# Design review: a nanobody against heat shock protein STI

The target is heat shock protein STI from Triticinae, and the sequence used here may be just one domain of it. The binder is a 122-residue nanobody (VHH), numbered sequentially along its chain rather than by an antibody scheme.

Target sequence: MEIKQLEDDNFVKERVSDLKRQADEAFKKQGYLNASVLYTQALKMDNFDAKLLSNRSLCWLRMGDGQRAFDDAAKCKRLRPKWAKAHYRQGAALMFMKEYMLRIPHSRVV

Starting nanobody: QVQLQESGGGLVQAGGSLRLSCAVSGSVFSINSVDWYRQAPGKQRELVASLNSFGRPNYADSVKGRFTITRDNAKNTVYLQMNSLKPEDTAVYYCHAEASLRSNPYLANHYWGQGTQVTVSS

Here is the predicted structure of the unmutated complex.
């Protein structure tokens, strides 16, 4: 009963750790899409892991997807509001989106 | 496009119960997780409960044992059963989902509902 639940929790933790390791390796090789897919698989198993969200946010930013980077960083910050990296990730995504909007001069006219 | 619609909020006496619903609609390929957040006036939005894609729940300590999150896959709806309500549970409750669309099943998107008010009177 409790032993089976603890063994199931260990399996999930080990699987998440393995997926994160694979994602980190893909990231080092600049495979940001592959890394994001692996982080997403890990997040399906552990959706409370702020470190996974922080890492996936960076993947999105490196691929030029400011909105997805912001969405992941915002959830990361809500999970760990005193974690400095969470604030940095959200700020980086906001700055990316603001700079992008400023670089589209003809698109800003309705 | 994906839309979330919360319902079930209202006014209830302390010790009472409410069940919130979050209906997910649109061209969804998969729902990776559904979360419930709440925000009381003058406070930060806090995570209350979450359900991952395997149906494993997780709860904030302040609601553990009183709140239960469940999912009805046939209706694409997630529920938050709130028992033994306290005045401190008074807040706007928001549904949040991470989901992928049929147009690109490998990208994860975040969606928020408009919120539903829960008021617990003493």
């Amino acid at each position: 009963m409790e032993i089976k639940q603890l063994e199931d929790d260990n399996f999930v933790k080990e699987r998440v750790s393995d997926l994160k390791r694979q994602a980190d390796e893909a990231f080092k090789k600049q495979g940001y899409l592959n890394a994001s897919v692996l982080y997403t698989q890990a997040l399906k198993m552990d959706n409370f892991d702020a470190k996974l969200l922080s890492n996936r946010s960076l993947c999105w930013l490196r691929m030029g997807d400011g909105q997805r980077a912001f969405d992941d960083a915002a959830k990361c910050k809500r999970l760990r509001p005193k974690w400095a990296k969470a604030h940095y990730r959200q700020g980086a995504a906001l700055m990316f989106m603001k700079e992008y909007m400023l670089r589209i001069p003809h698109s800003r006219v309705v | 496009q994906v839309q979330l619609q919360e319902s079930g909020g209202g006014l209830v006496q302390a010790g009472g119960s409410l069940r919130l619903s979050c209906a997910v609609s649109g061209s969804v390929f998969s729902i990776n997780s559904v979360d419930w957040y709440r925000q009381a006036p003058g406070k930060q939005r806090e995570l209350v409960a979450s359900l991952n894609s395997f149906g494993r729940p997780n709860y904030a300590d302040s609601v553990k044992g009183r709140f239960t999150i469940t999912r009805d896959n046939a209706k694409n709806t997630v529920y938050l059963q709130m028992n033994s309500l306290k005045p401190e549970d008074t807040a706007v409750y928001y549904c949040h989902a991470e989901a992928s669309l049929r147009s690109n099943p490998y990208l994860a998107n975040h969606y928020w509902g408009q919120g539903t008010q829960v008021t617990v009177s003493s």

The site is mostly helical and rich in charged side chains. It includes the target's acidic D9, D71 and D72, its basic K44, R56, R68, K75 and R78, the nonpolar M45 and W60, and a loop carrying D46, N47 and F48. The starting nanobody meets this surface with all three CDR loops and several framework residues.

Each round makes one mutation in the parent sequence, meaning the best design so far, and is compared with it. All structures and effects come from computation, with outcomes judged by interface scores and nothing measured in the lab.

## Round 1: N58D

N58D ranks about level with the parent sequence, which stays in place. The binder's N58, in CDR2, rests against the target's F48. Aspartate keeps that contact and adds a salt bridge to the target's R78, but the pose shifts. The binder's S33 and D35 lose their contacts with N47, and its L47 leaves the target's L79. These losses may cancel the new ion pair.

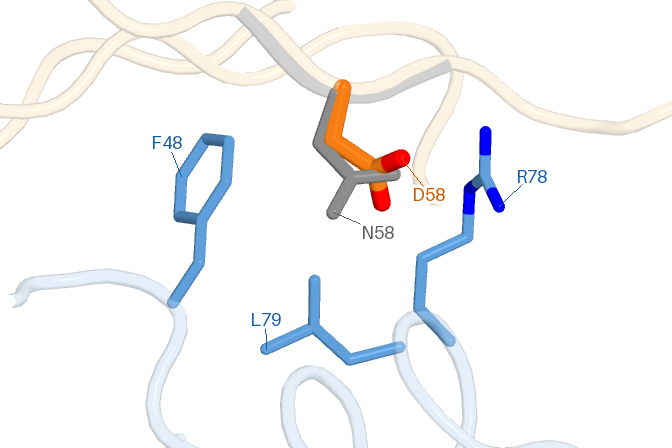
N58D near the target's F48, R78 and L79, with the old binder laid onto the new pose, the old side chain gray, the new one orange and target residues blue. Dashes in these pictures mark polar contacts in a single prediction; some don't hold up in repeat predictions, and the text doesn't count them.

## Round 2: S50N

S50N is computed to be unfavorable and is dropped. The binder's S50, in CDR2, hydrogen-bonds to the target's N47 and lies against F48. With asparagine, no reliable bound arrangement emerges. Both side chains can form hydrogen bonds, so the likely difficulty is fitting a larger group against this target loop.

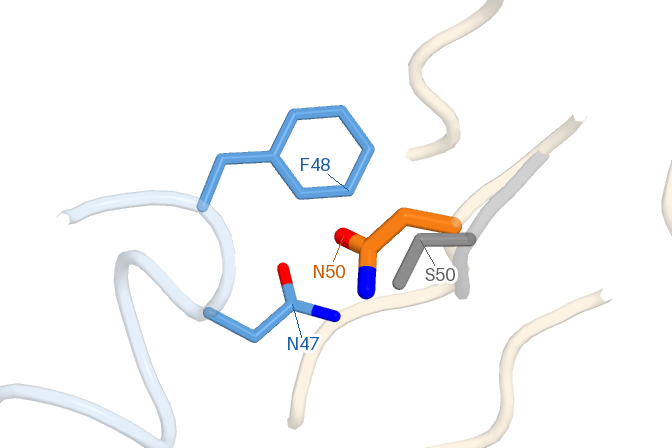
S50N laid onto the earlier design's pose, beside the target's N47 and F48.

## Round 3: R56N

R56N is inferior by the score, so arginine stays. The binder's R56, in CDR2, forms a salt bridge with the target's D9, whereas the mutant cannot be placed with confidence. Asparagine is shorter and neutral, and the loss of a positive charge within reach of D9 is a plausible cause.

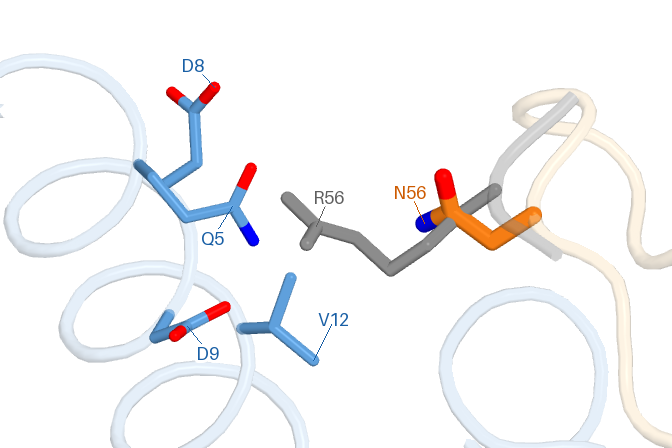
R56N with the target's Q5, D8, D9 and V12.

## Round 4: S103R

S103R is predicted to be harmless but brings no gain, and it is not kept. Neither serine nor arginine at this CDR3 position holds a steady contact with the target, so the added charge has no partner. The hydrogen bond from the binder's D35 to the target's N47 disappears without noticeably changing the ranking.

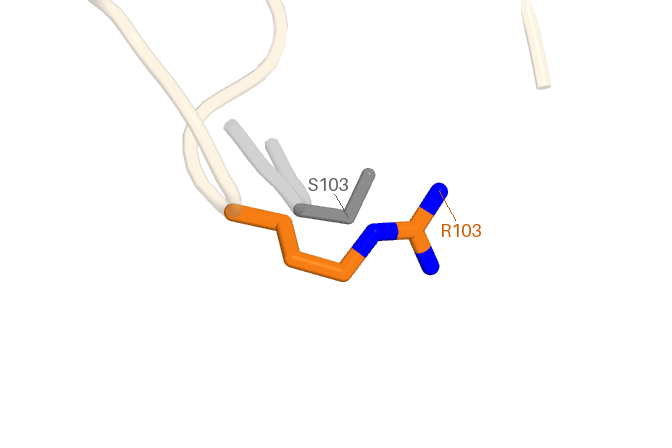
S103R, with no target residue near enough to be drawn.

## Round 5: H96D

H96D ranks lower than the parent sequence and is discarded. The binder's H96, at the base of CDR3, lies against the target's K75. Aspartate might seem a natural partner for lysine, yet the mutant has no dependable pose. K75 already pairs with the binder's D35, so a second acid may crowd negative charge together while removing the ring's packing surface.

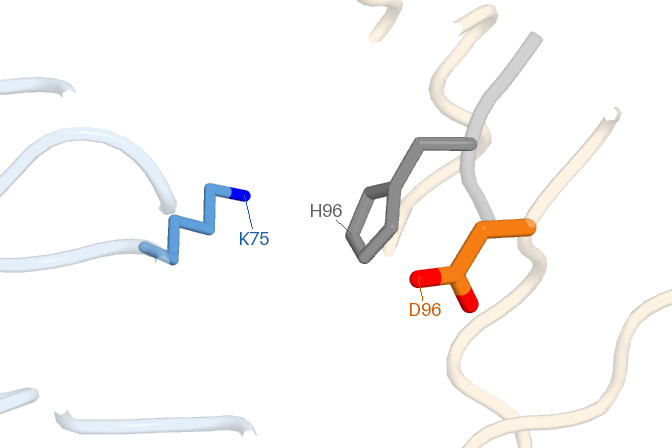
H96D beside the target's K75.

## Round 6: N58R

N58R is superior by the score and becomes the parent sequence. Like asparagine, arginine at this CDR2 position contacts the target's F48, while the binder's L47 loses touch with L79. The contacts alone do not explain the gain. One possibility is that the long side chain and flat, positive guanidinium group suit the aromatic ring better than a short amide does.

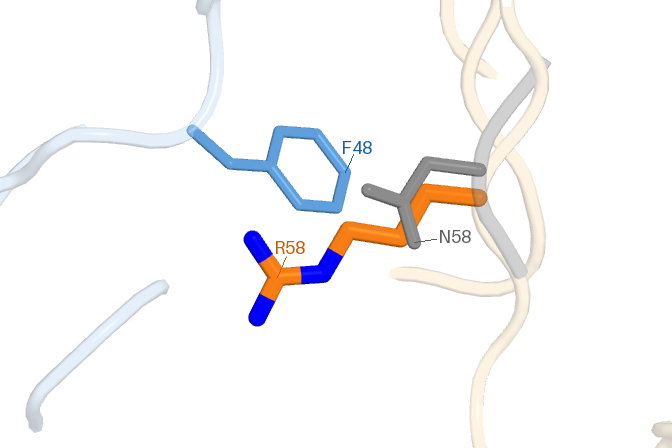
N58R beside the target's F48.

## Round 7: R58G

R58G is predicted to be very harmful, and R58 is retained. Glycine removes the whole side chain that lies against the target's F48, and no convincing complex is modelled. The result suggests that this position needs a side chain to cover F48, although glycine's flexibility could also unsettle the binder's backbone.

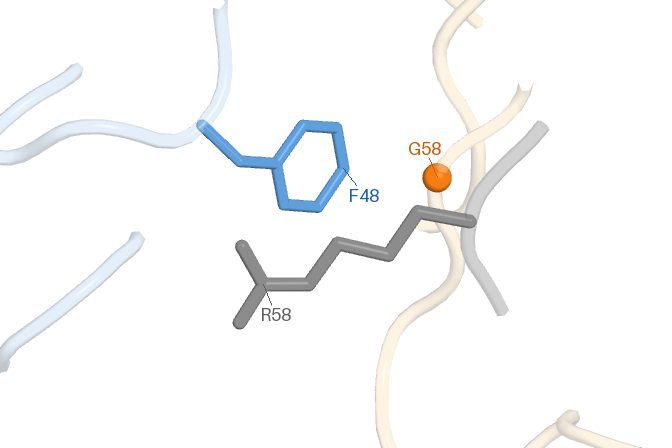
R58G next to the target's F48.

## Round 8: R56K

R56K leaves the score essentially unchanged, and the parent sequence stands. Lysine in CDR2 makes the same salt bridge to the target's D9 as arginine. Taken with the poorer result for asparagine, this suggests that the position needs a long, positive side chain, with little preference between the two.

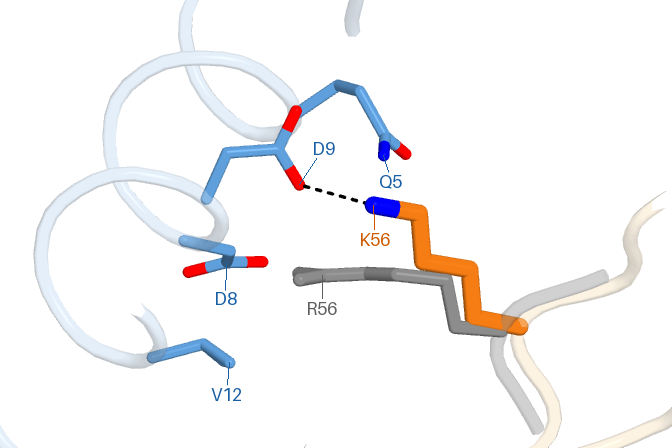
R56K with the target's Q5, D8, D9 and V12.

## Round 9: N32E

N32E ranks far lower and is set aside. The binder's N32, in CDR1, sits against the target's K44. Glutamate offers a complementary charge, but the modelling finds no trustworthy pose for it. Its extra length may be hard to accommodate, or its charge may be partly buried without the geometry needed for a salt bridge.

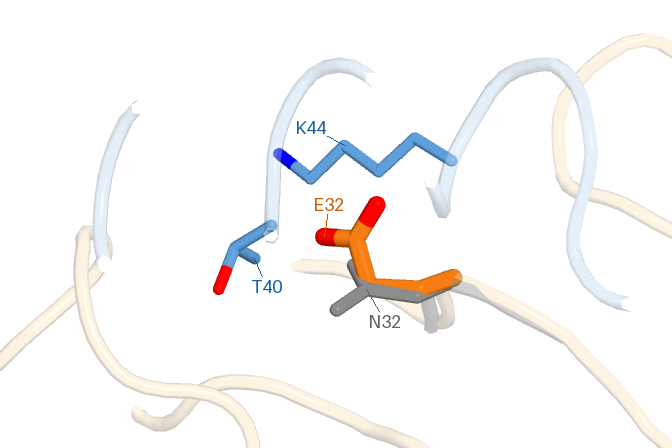
N32E laid onto the earlier design's pose, near the target's T40 and K44.

## Round 10: A108L

A108L is computed to be strongly unfavorable, so alanine remains. The binder's A108, in CDR3, only grazes the target's T40, R56 and R68, and in the starting complex its backbone hydrogen-bonds to R68. The leucine mutant yields no credible arrangement. Light contact need not mean spare room, and the branched side chain probably pushes the loop away from the target.

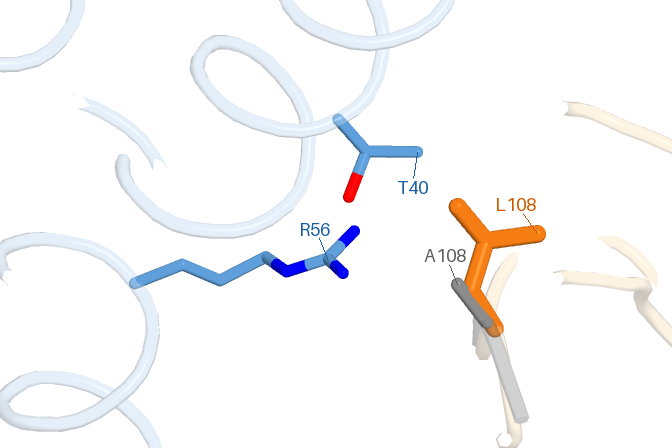
A108L near the target's T40 and R56.

## Round 11: R58Y

R58Y is inferior by the score and is not adopted. Tyrosine in CDR2 still lies against the target's F48, and the binder's L47 regains its contact with L79. Even so, the aromatic pairing does not match arginine. Covering F48 seems to be only part of this position's role, with arginine's charge or reach possibly supplying the rest.

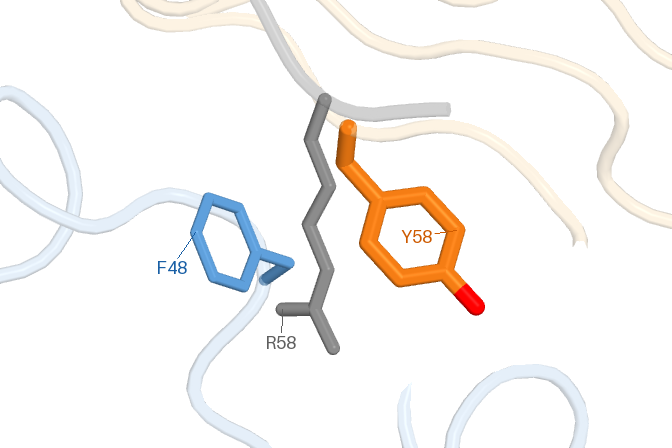
R58Y against the target's F48.

## Round 12: E98N

E98N is predicted to be severely harmful and is rejected. The binder's E98, in CDR3, forms a salt bridge with the target's R56 while sitting near the like-charged D72. Asparagine would remove both the attraction and the repulsion, and it leaves the pose uncertain. The salt bridge appears to be worth much more than the nearby acid costs.

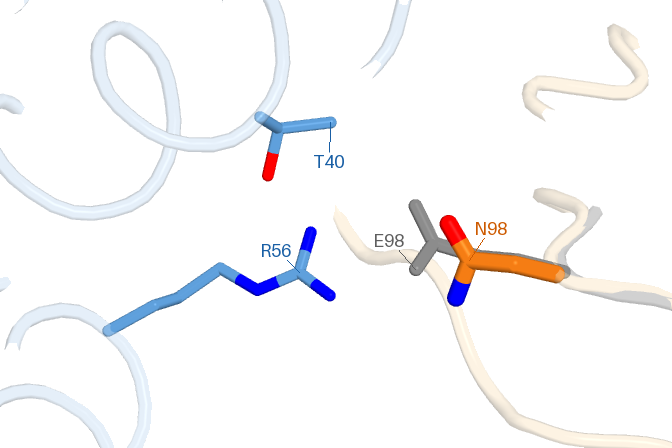
E98N laid onto the earlier design's pose, with the target's T40 and R56.

## Round 13: S100E

S100E is computed to be favorable and joins R58 in the parent sequence. Serine at this CDR3 position has no lasting target contact, while glutamate reaches the target's K44 and forms a salt bridge. That pair, added with no other contact lost, probably accounts for the gain. Glutamate at position 32 neighbors the same lysine and fares badly, so placement seems to matter as much as charge.

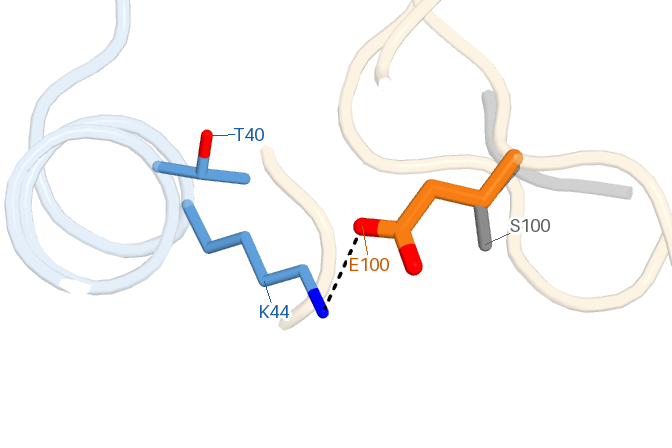
S100E with the target's T40 and K44.

## Round 14: F54I

F54I is computed to be roughly neutral, and phenylalanine is kept. In the parent sequence, the binder's F54 in CDR2 rests on the target's K44 and M45. Isoleucine keeps M45 and exchanges K44 for V12. This patch apparently accepts an aliphatic side chain as readily as an aromatic one.

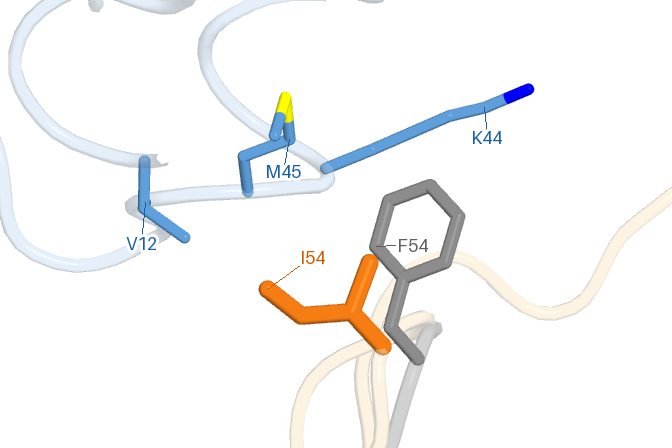
F54I among the target's V12, K44 and M45.

## Round 15: N104Q

N104Q ranks higher and is carried forward with R58 and E100. Asparagine at this CDR3 position makes no steady target contact, and glutamine, one methylene longer, just brushes the target's R68. The extra reach may help, but so faint a contact does not fully explain the improvement.

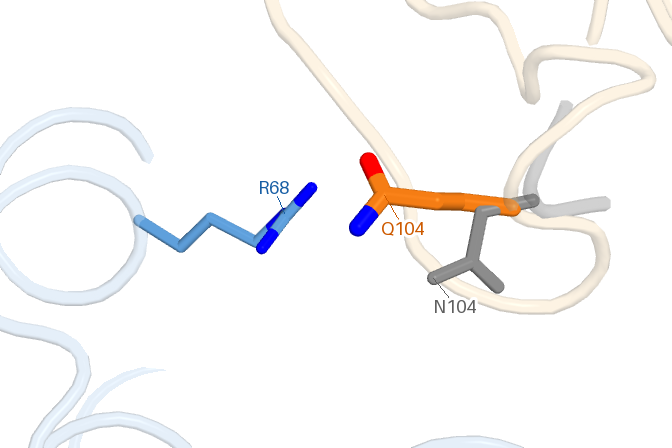
N104Q near the target's R68.

## Round 16: F54Y

F54Y is neither superior nor inferior by the score, so the parent sequence is unchanged. Tyrosine in CDR2 stays on the target's M45 but gives up K44, and its hydroxyl finds no hydrogen-bond partner on the target. All three side chains tried here touch M45, which is probably the contact that counts.

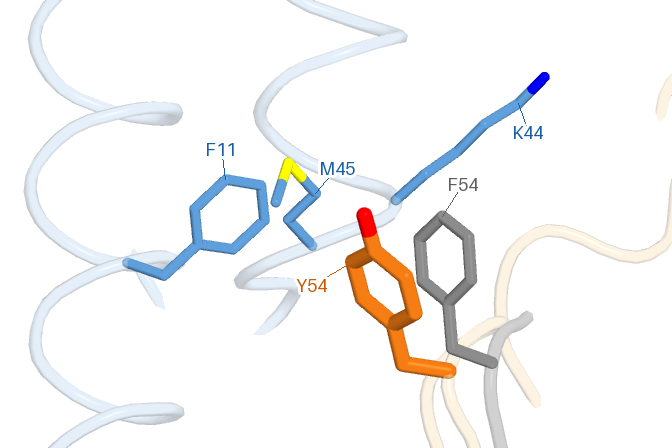
F54Y with the target's F11, K44 and M45.

## Round 17: N32Y

N32Y is far inferior by the score, and N32 stays. Tyrosine in CDR1 keeps the contact with the target's K44 and adds T40, but the binder's E100 loses its salt bridge to K44. The binder's E98 also moves away from the target's D72, and that relief does not compensate. The ring may disturb the neighboring CDR3. Both replacements at position 32 are larger than asparagine, which points to limited space.

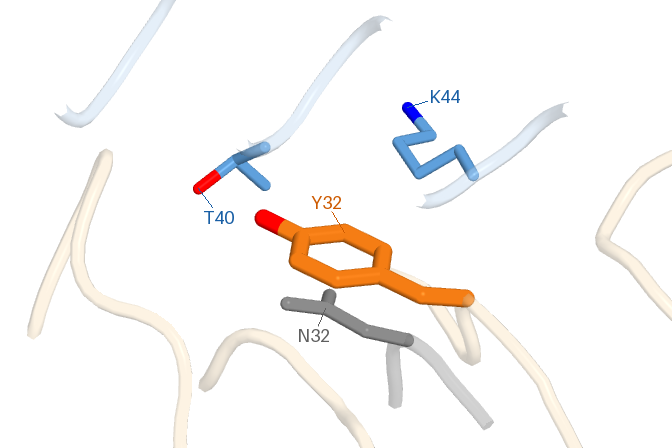
N32Y against the target's T40 and K44.

## Round 18: S33N

S33N is predicted to be harmful and is not retained. Serine and asparagine at this CDR1 position both touch the target's N47, so the contacts give no clear reason for the drop. As at the binder's position 50, a larger amide may fit poorly beside N47.

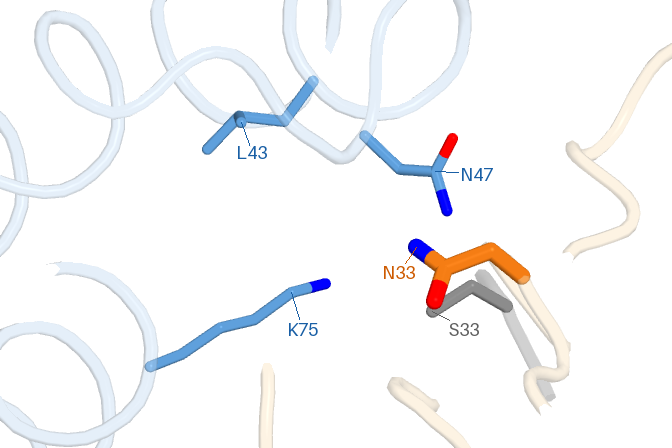
S33N with the target's L43, N47 and K75.

## Round 19: L101S

L101S ranks about the same as the parent sequence and is not taken up. Neither leucine nor serine at this CDR3 position engages the target consistently. The binder's Q104 gains a hydrogen bond to the target's R68, perhaps through a small adjustment of the loop, but no net benefit follows.

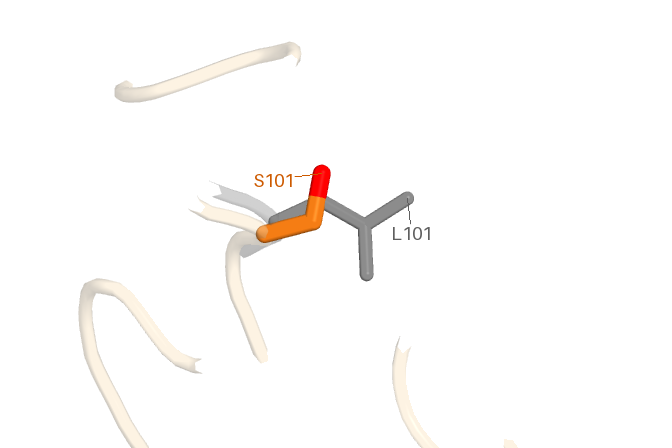
L101S, with no target residue close enough to be shown.

## The final design

The best design is N58R+S100E+N104Q, which ranks far higher than the starting nanobody. Its predicted interface is moderately confident, and whether it really binds is unknown. In this complex the binder's R58 also forms a salt bridge with the target's D46. That pair is not seen in round 6, but it could help explain the preference for arginine.

Final sequence: QVQLQESGGGLVQAGGSLRLSCAVSGSVFSINSVDWYRQAPGKQRELVASLNSFGRPRYADSVKGRFTITRDNAKNTVYLQMNSLKPEDTAVYYCHAEAELRSQPYLANHYWGQGTQVTVSS

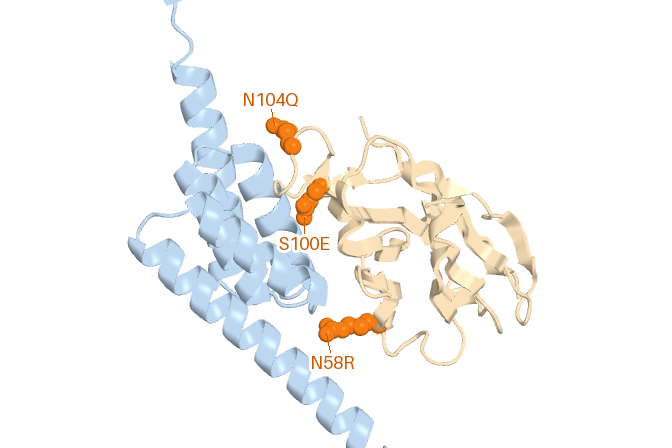
The whole final complex, with the target pale blue, the binder pale orange and the side chains changed by N58R+S100E+N104Q as orange spheres.

## What this target wants from a binder

The predictions favor long, charged side chains placed where they can reach a partner. On the binder, that means arginine or lysine at 56 for the target's D9, arginine at 58 for D46 and F48, glutamate at 98 for the target's R56, and glutamate at 100 for K44. Position 54 covers the target's M45 about equally well with phenylalanine, isoleucine or tyrosine. Glutamine is preferred to asparagine at 104, while the changes tried at 101 and 103 make little difference.

Close to the target surface, the predictions favor keeping side chains compact: the binder's N32 beside K44, S33 and S50 beside N47, and A108 near T40 and R68. The binder's D35, N52, L107, N109, H110 and W112 also contribute contacts, but their importance is untested.

The changes to avoid, by these calculations, are adding bulk at the compact positions, removing the charge at binder positions 56, 58 or 98, and introducing an acid at 32 or 96 simply because a target lysine is nearby.